# Notes on a minibinder for an EthD domain-containing protein from Knufia

A tyrosine stands out in this target site: its aromatic ring offers a binder a broad nonpolar surface, and acidic residues lie close to it in the sequence. The target is an EthD domain-containing protein from the fungus Knufia, and the binder is a small helical protein of 89 residues. All the structures here, and all the effects on binding, come from a structure prediction model; none has been tested in a laboratory.

Target sequence: MANLPPTTTGKPAESAQSKGLIRVTILTYRNPKLSEDEFHTHWSKIHSAKASFHLAKFGVISYRQYHTPSSLRNSLISQLPSLGKTESSVADYDGFVELIMPELACYEAALSDKDGYYRDVIAVDEAGFADMVRSKVTVGWVQGYVEGGEVVEVEHREGYINA

Starting design: MYTRKDLIELKFLLFEAFFEAGIKNEDLAKGEAIAYVADKFVELSNPSDEYSEESIQELVDELFESIKIDDPELRRRVFDIVRDFFESR

A model of the two together, with the target as the first chain:
């Protein structure tokens, strides 16, 4: 990763299992036109199918949806007084997307694919079920310390860790 | 027996076919109908029973009636995708 130019092929540069990974997280709010059930069903059953193979083609190595329906948030809120906390400690998004990749260029390539599939299919579908004004995108690096129940050896890329 | 990955792949192939035919705008009802048809085909886990080209054609016709798209070439392509998917799995 250090000193390497961006790849022009769209392939991951190398195995990134021990070298630190990039995570894109999309904090997602339900489009108010949808009921909660419609939002979670569409996202998990329809949007996933539109997005998964495209993202994998461009080098995303993990695509996960985290669903936070009000029933689970309310269950958490009911526990907060015993923890000395209030409702303000509970995040209010309706879920988030986890995208893990060896380098951010993978995400950029997937979004700007030559055929426009992301723009015309994935992004259009997203606007139909998510609140695009409230939803937020983050980018960060990932370091695993326990994987599959095992403490793992860590090899850090200095550029990512020192940035 | 069809896996969750098989279901996702069939749905993707169908969505890709619609994209190539110029159906780019997301319509919740259309996406739901496509997903329903894919789910229905995956539920036919016994290749000898509901695998016939006739049963495939019936479900494809149901899909196109549901989504109100009058595109015989796309209908034929969707039929081919589903048939080939069943035969390859």
């Amino acid at each position: 990763m250090a000193n390497l130019p961006p790849t022009t092929t769209g392939k991951p540069a190398e195995s990134a299992q021990s070298k630190g990974l990039i995570r894109v997280t999309i904090l997602t709010y339900r489009n108010p036109k949808l009921s909660e059930d419609e939002f979670h069903t569409h996202w998990s059953k329809i949007h996933s199918a539109k997005a998964s193979f495209h993202l994998a083609k461009f080098g995303v190595i993990s695509y996960r949806q985290y669903h936070t329906p009000s029933s689970l948030r309310n269950s958490l809120i009911s526990q907060l007084p015993s923890l000395g906390k209030t409702e303000s400690s509970v995040a209010d998004y309706d879920g988030f997307v986890e995208l893990i990749m060896p380098e951010l260029a993978c995400y950029e390539a997937a979004l700007s694919d030559k055929d426009g599939y992301y723009r015309d299919v994935i992004a259009v579908d997203e606007a139909g079920f998510a609140d695009m004004v409230r939803s937020k995108v983050t980018v960060g690096w990932v370091q695993g310390y326990v994987e599959g129940g095992e403490v793992v050896e860590v090899e850090h890329r200095e550029g990512y860790i020192n940035a | 027996m069809y896996t969750r990955k098989d279901l996702i792949e069939l749905k993707f192939l169908l969505f890709e076919a619609f994209f190539e035919a110029g159906i780019k705008n997301e319509d919740l009802a259309k996406g739901e109908a496509i997903a329903y048809v894919a789910d229905k085909f995956v539920e036919l886990s016994n290749p000898s029973d509901e695998y016939s080209e006739e049963s495939i054609q019936e479900l494809v016709d149901e899909l196109f009636e549901s989504i109100k798209i009058d595109d015989p070439e796309l209908r034929r392509r969707v039929f081919d995708i589903v048939r080939d998917f069943f035969e390859s799995r």

The tyrosine is Tyr117 of the target. Near it in the site are Phe53, the helix residues Ile46, Ala49 and Lys50, and an acidic stretch that includes Asp115 and Asp120. The binder's first helix covers most of this. Its Ile8, Glu9 and Phe12 touch Phe53, its Phe15 lies against Ala49 and Lys50, and its Phe19 reaches Asp115, Gly116, Tyr117 and Val121. In the loop that follows, the binder's Lys24 pairs with Asp120. The second helix adds Glu32 and Ala35, both against Ile46.

In each round, one or more edits are made to the baseline, which is the leading design so far. The starting design is the first baseline.

## Phe12→Val

This round makes a single edit in the middle of the binder's first helix, Phe12→Val, and the modelled interface deteriorates sharply. In the baseline, Phe12 rests against the target's Phe53 and Tyr117. With valine, the model no longer places the residue reliably, so there are no new contacts to read. A likely reason is size: valine is much smaller than phenylalanine and has no ring to set against two aromatic residues. The baseline keeps Phe12.

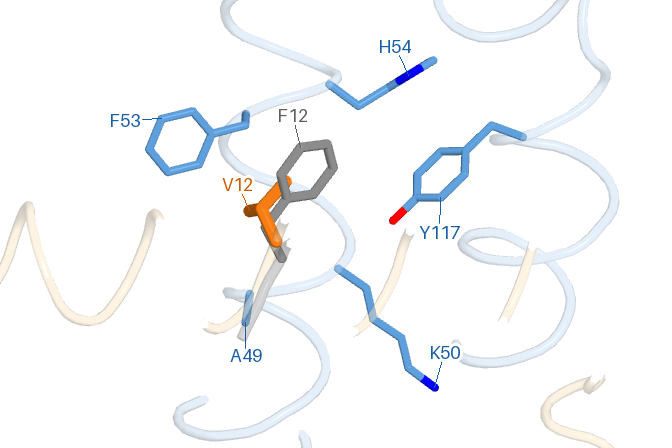
Phe12→Val laid onto the earlier design's pose, with target residues Phe53 and Tyr117 among those drawn; the old side chain is gray, the new one orange and the target's residues blue. In every panel, a dashed line is a polar contact in that particular model; the text follows the consensus of the predictions, so the two can differ.

## Phe12→Tyr with Phe19→His

Two edits on the first helix arrive together, Phe12→Tyr and Phe19→His, and the pair is predicted to boost binding. Tyr12 keeps the contacts with the target's Phe53 and Tyr117 and adds His54. His19 gives up Gly116 but stays against Asp115, Tyr117 and Val121, and it gains hydrogen bonds to the backbone of Asp115 and to Asp120. Elsewhere, the binder's Leu28 now meets Gly128, while Lys24 loses its salt bridge with Asp120. The gain probably owes something to polar groups facing an acidic stretch, but the two edits are not separated, so neither can claim it. Both are carried forward.

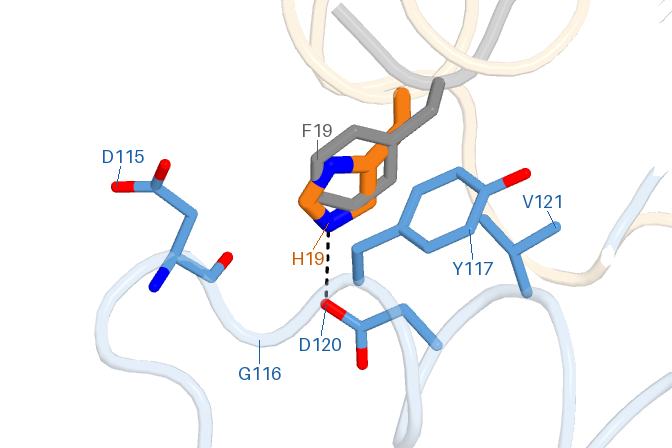
Phe19→His beside target residues Asp115, Tyr117 and Asp120.

## Ile8→Leu with Glu16→Arg and Ala35→Ser

Ile8→Leu and Glu16→Arg fall on the first helix and Ala35→Ser on the second. Together they score above the baseline. The clearest change is at position 16, where glutamate has only marginal contact with the target's Lys57 and Tyr117. Arg16 forms a salt bridge with Asp115 and lies against Tyr117, as expected when a positive charge replaces a negative one beside an aspartate.

The other contacts are mixed. Leu8 keeps Ala49 but loses Phe53, and Ser35 is only loosely near Lys45 and Ile46. His19 drops its hydrogen bond to Asp120, and the binder's Glu20 ends up close to Asp115, a pairing of like charges. Arg16 is the most plausible contributor, though no round tests it alone. All three edits join the baseline.

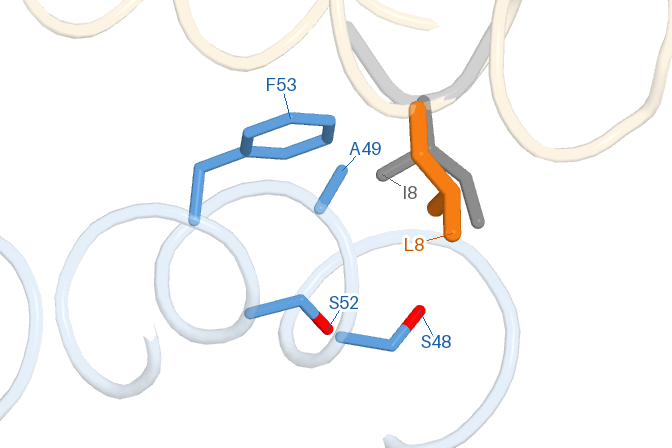
Ile8→Leu beside target residues Ala49 and Phe53.

## Tyr12→Lys with His19→Asn and Asn25→Trp

This round combines Tyr12→Lys and His19→Asn on the first helix with Asn25→Trp in the loop after it, and predicted affinity decreases by a large margin. In the baseline, Tyr12 touches Phe53, His54 and Tyr117, His19 holds the Asp115 backbone, and Asn25 sits against Val121. None of the three replacements is placed with confidence. Lysine has no aromatic ring to offer Phe53 and Tyr117, which may be part of the problem, but the round cannot divide the blame. The baseline is unchanged.

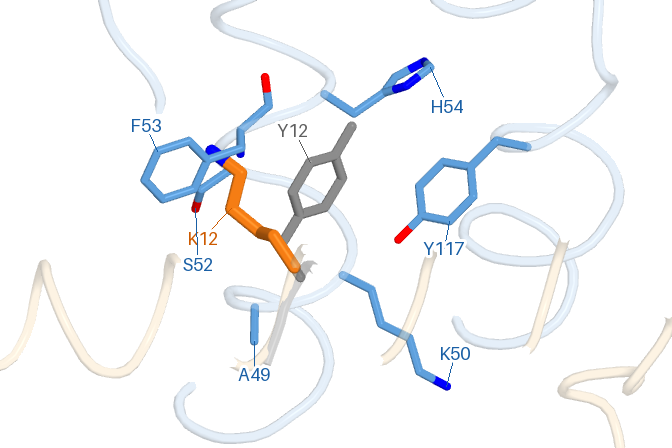
Tyr12→Lys laid onto the earlier design's pose, with target residues Phe53, His54 and Tyr117 among those drawn.

## Glu9→Met with Phe15→Val and Gly31→Lys

Here Glu9→Met and Phe15→Val change the first helix while Gly31→Lys changes the second. The result is a large predicted loss. Before the edits, the binder's Glu9 lies against Phe53, Phe15 covers Ala49 and Lys50, and Gly31 just grazes Ile46 and Lys50. Afterward, the model gives no dependable position for any of them. Valine fills less space than phenylalanine, and a lysine at position 31 would bring positive charge near the target's Lys50. Either could contribute, and the round does not say which. None of the edits is kept.

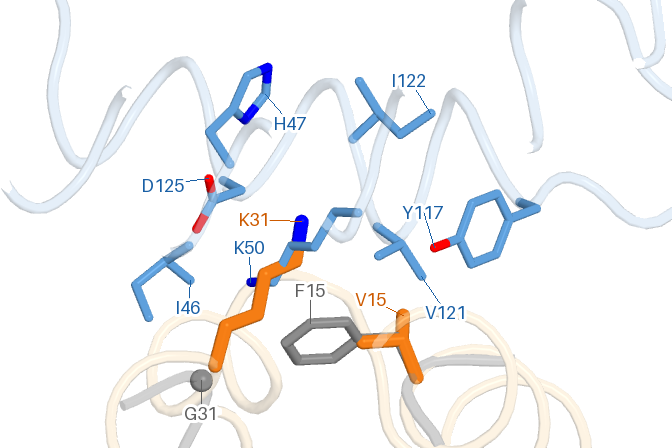
Phe15→Val and Gly31→Lys laid onto the earlier design's pose, with target residues Ile46 and Lys50 among those drawn.

## Phe15→Gln

Phe15→Gln is tried alone, and it scores far below the baseline. Phe15 normally lies on the target's Ala49 and on Lys50, whereas Gln15 has no reliable placement. Because this is the only edit, the loss belongs to it. The likely cause is polarity: glutamine gives up the nonpolar ring that covers this patch. Phe15 stays.

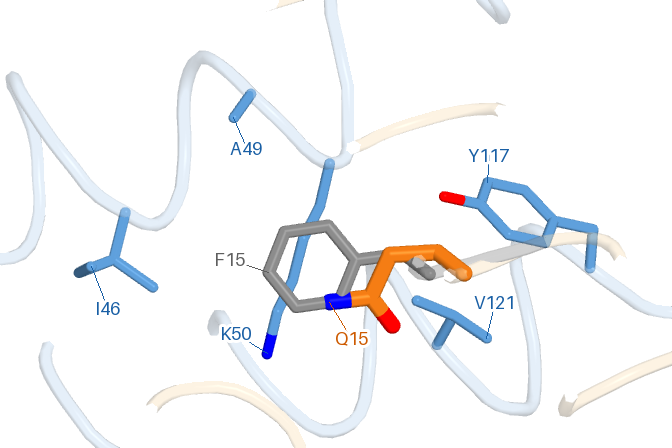
Phe15→Gln beside target residues Ala49 and Lys50.

## Glu9→Asp with Arg16→Met and His19→Arg

Three first-helix positions change at once, with Glu9→Asp, Arg16→Met and His19→Arg, and this is predicted to diminish binding severely. The baseline's Arg16 pairs with Asp115, and its His19 bonds to the backbone of that same residue. The model settles on no clear position for the new side chains. Methionine is uncharged and cannot replace the salt bridge, which offers a partial explanation, but the three effects remain entangled. The baseline stands.

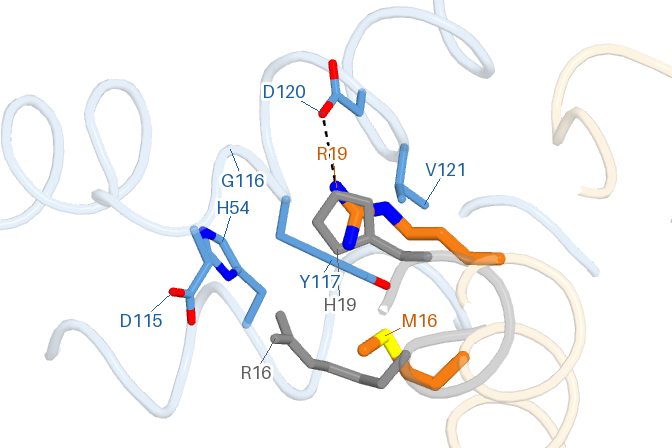
His19→Arg and Arg16→Met beside target residues Asp115, Tyr117 and Asp120.

## Tyr12→Arg

With Tyr12→Arg as the only edit, the modelled interface becomes much worse. The tyrosine's contacts with the target's Phe53, His54 and Tyr117 are replaced by no confidently modelled contact at all. Arginine is long enough to reach across a surface, but it is charged and has no aromatic ring, and that probably suits this patch poorly. Tyr12 remains in the baseline.

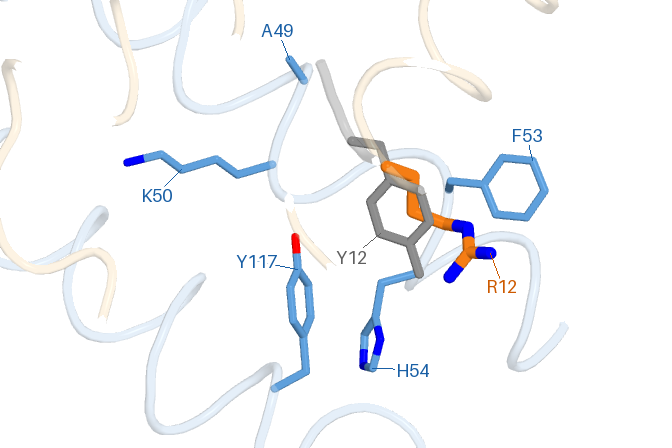
Tyr12→Arg beside target residues Phe53, His54 and Tyr117.

## Asn25→Asp

One edit in the loop, Asn25→Asp, brings a predicted gain. Asn25 sits against the target's Val121. Asp25 lets go of that contact and forms a salt bridge with Lys50 instead. The inference is simple: a negative charge suits a neighboring lysine better than a neutral amide does. As a lone edit it earns the credit, and Asp25 enters the baseline.

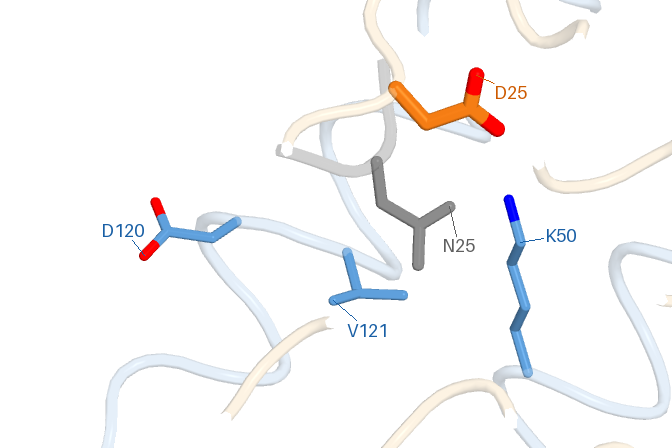
Asn25→Asp beside target residues Lys50, Asp120 and Val121.

## Glu9→Gln with Phe15→Gln and Ser35→Ala

Glu9→Gln and Phe15→Gln on the first helix are joined by Ser35→Ala on the second, and the combination falls far below the baseline. This time the contacts can be read. Gln9 still touches Phe53. Gln15 keeps Lys50 and picks up Tyr117 and Val121, but it loses Ala49. Ala35 has only a faint contact with Ile46, and the binder's Leu28 comes away from Gly128. Gln15 therefore has neighbors yet still belongs to a losing set, perhaps because a polar side chain is a poor substitute for a nonpolar ring. The baseline does not move.

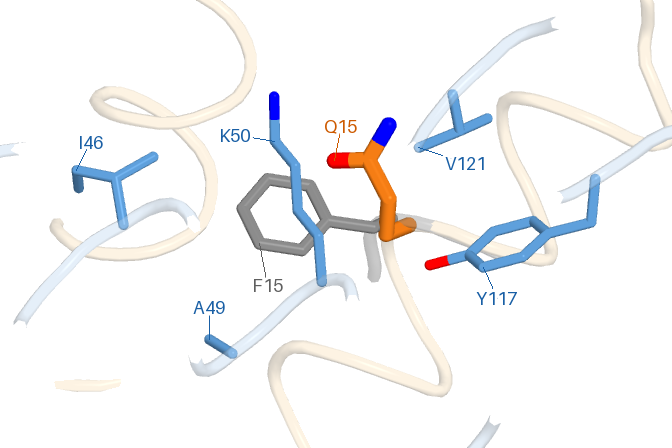
Phe15→Gln beside target residues Ala49, Lys50, Tyr117 and Val121.

## Phe15→Trp with Gly31→Leu

Phe15→Trp enlarges a side chain on the first helix, and Gly31→Leu adds one on the second. Predicted affinity decreases heavily. The baseline has Phe15 on Ala49 and Lys50, with Gly31 at the edge of Ile46 and Lys50. Neither new residue receives a confident position. Both are bulkier than what they replace, so crowding is a reasonable guess, though which edit matters more is unknown. Both are dropped.

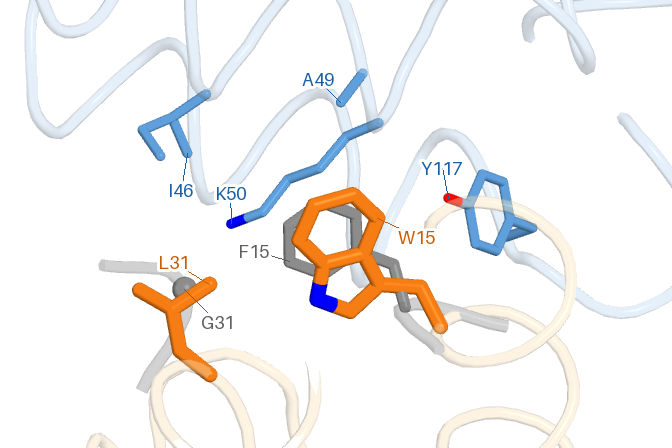
Phe15→Trp and Gly31→Leu beside target residues Ile46, Ala49 and Lys50.

## Tyr12→Arg, repeated

Tyr12→Arg returns, now on a baseline that carries Asp25. The predicted loss is again large. Tyr12 still covers Phe53, His54 and Tyr117 before the edit, and Arg12 again has no settled place after it. The added loop charge does not rescue arginine, which fits the earlier inference that this spot favors an aromatic side chain. Tyr12 is retained.

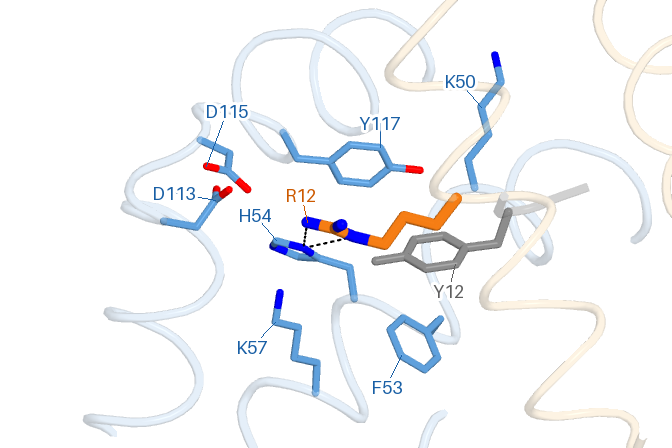
Tyr12→Arg beside target residues Phe53, His54 and Tyr117.

## Glu9→Asp with Leu28→Arg and Gly31→Leu

This set spans the first helix, the loop and the second helix: Glu9→Asp, Leu28→Arg and Gly31→Leu. It scores far below the baseline. Leu28 starts out against the target's His42, Asp125 and Gly128, and the model cannot place Arg28 there with confidence, nor the other two replacements. Arginine swaps a nonpolar side chain for a charged one, which may cost more than any attraction to Asp125 returns. With three edits together, that stays tentative. The baseline holds.

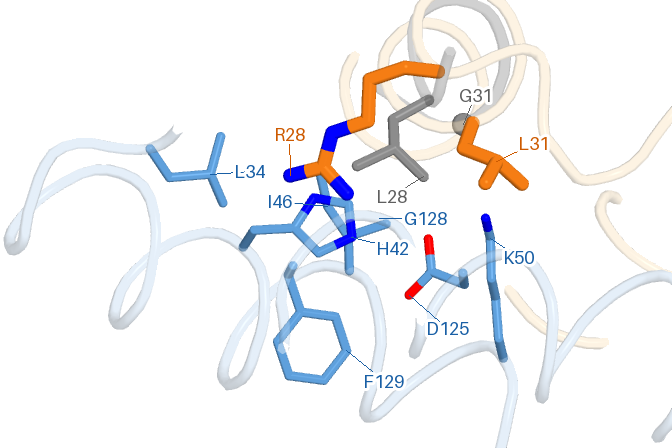
Leu28→Arg and Gly31→Leu laid onto the earlier design's pose, with target residues His42, Asp125 and Gly128 among those drawn.

## Leu28→Met

Leu28→Met is a lone edit in the loop, and it improves the modelled interface. Met28 keeps the contacts with the target's His42 and Gly128 but loses Asp125, while the binder's Glu26 now touches Val124. Methionine preserves the nonpolar character of the position, yet the contacts alone do not explain why it does better than leucine. Met28 joins the baseline.

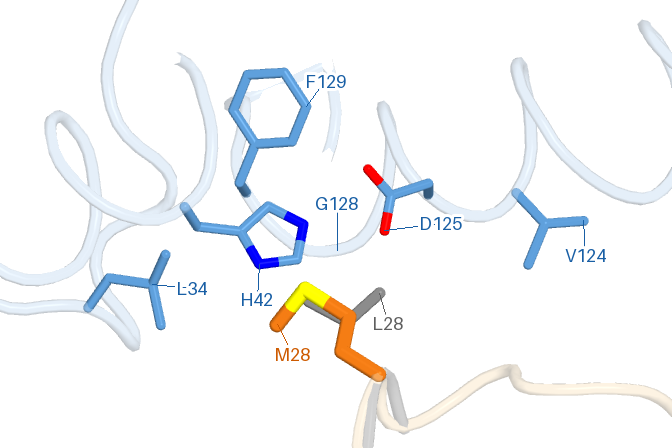
Leu28→Met beside target residues His42, Asp125 and Gly128.

## Asp39→Glu

Asp39→Glu, on the second helix, leaves predicted binding about level with the baseline. Asp39 has no steady contact with the target, and Glu39 only comes loosely near Lys45. The charge is the same and the contact is slight, so little change is unsurprising. The edit is not adopted.

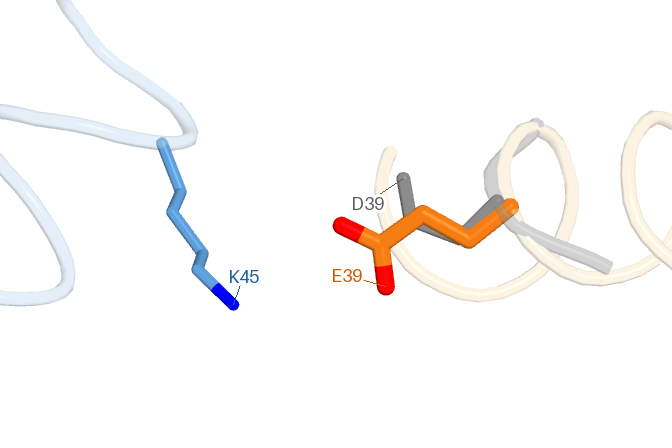
Asp39→Glu beside target residue Lys45.

## The final design

The baseline after Leu28→Met is the overall best, and it is predicted to be far better than the starting design. It carries Leu8, Tyr12, Arg16, His19, Asp25, Met28 and Ser35.

Final design: MYTRKDLLELKYLLFRAFHEAGIKDEDMAKGEAISYVADKFVELSNPSDEYSEESIQELVDELFESIKIDDPELRRRVFDIVRDFFESR

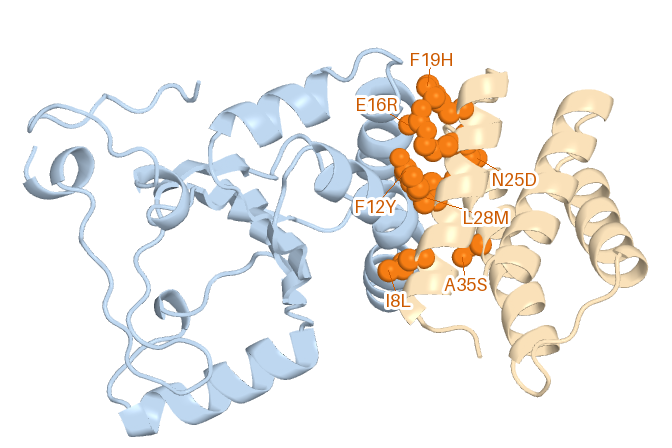
The whole final complex, with the target in pale blue, the binder in pale orange and the side chains that differ from the start as orange spheres.

## What this target wants from a binder

The predictions favor a first helix that sets aromatic side chains against the target's nonpolar patches. Position 12 needs a ring facing Phe53, His54 and Tyr117: valine and arginine each fail alone, and lysine fails in company. Position 15 favors phenylalanine over Ala49 and Lys50. Glutamine fails there alone, while valine and tryptophan appear only in losing combinations.

Charge should answer charge. Asp25 opposite Lys50 is the best-supported case, since it is tested alone. Arg16 opposite Asp115 and His19 at the Asp115 backbone look favorable, but both arrive with other edits, and their replacements are tested only in groups.

At position 28, a flexible nonpolar side chain such as methionine is favored near His42 and Gly128, and arginine is doubtful. Glu9 and Gly31 are best left alone for now: every set that changes them loses, though neither is tested by itself. The serine at position 35 is likewise unproven on its own.

The things to avoid are losing the ring at position 12, putting a polar side chain at position 15, and assuming that a larger or longer side chain will hold on better.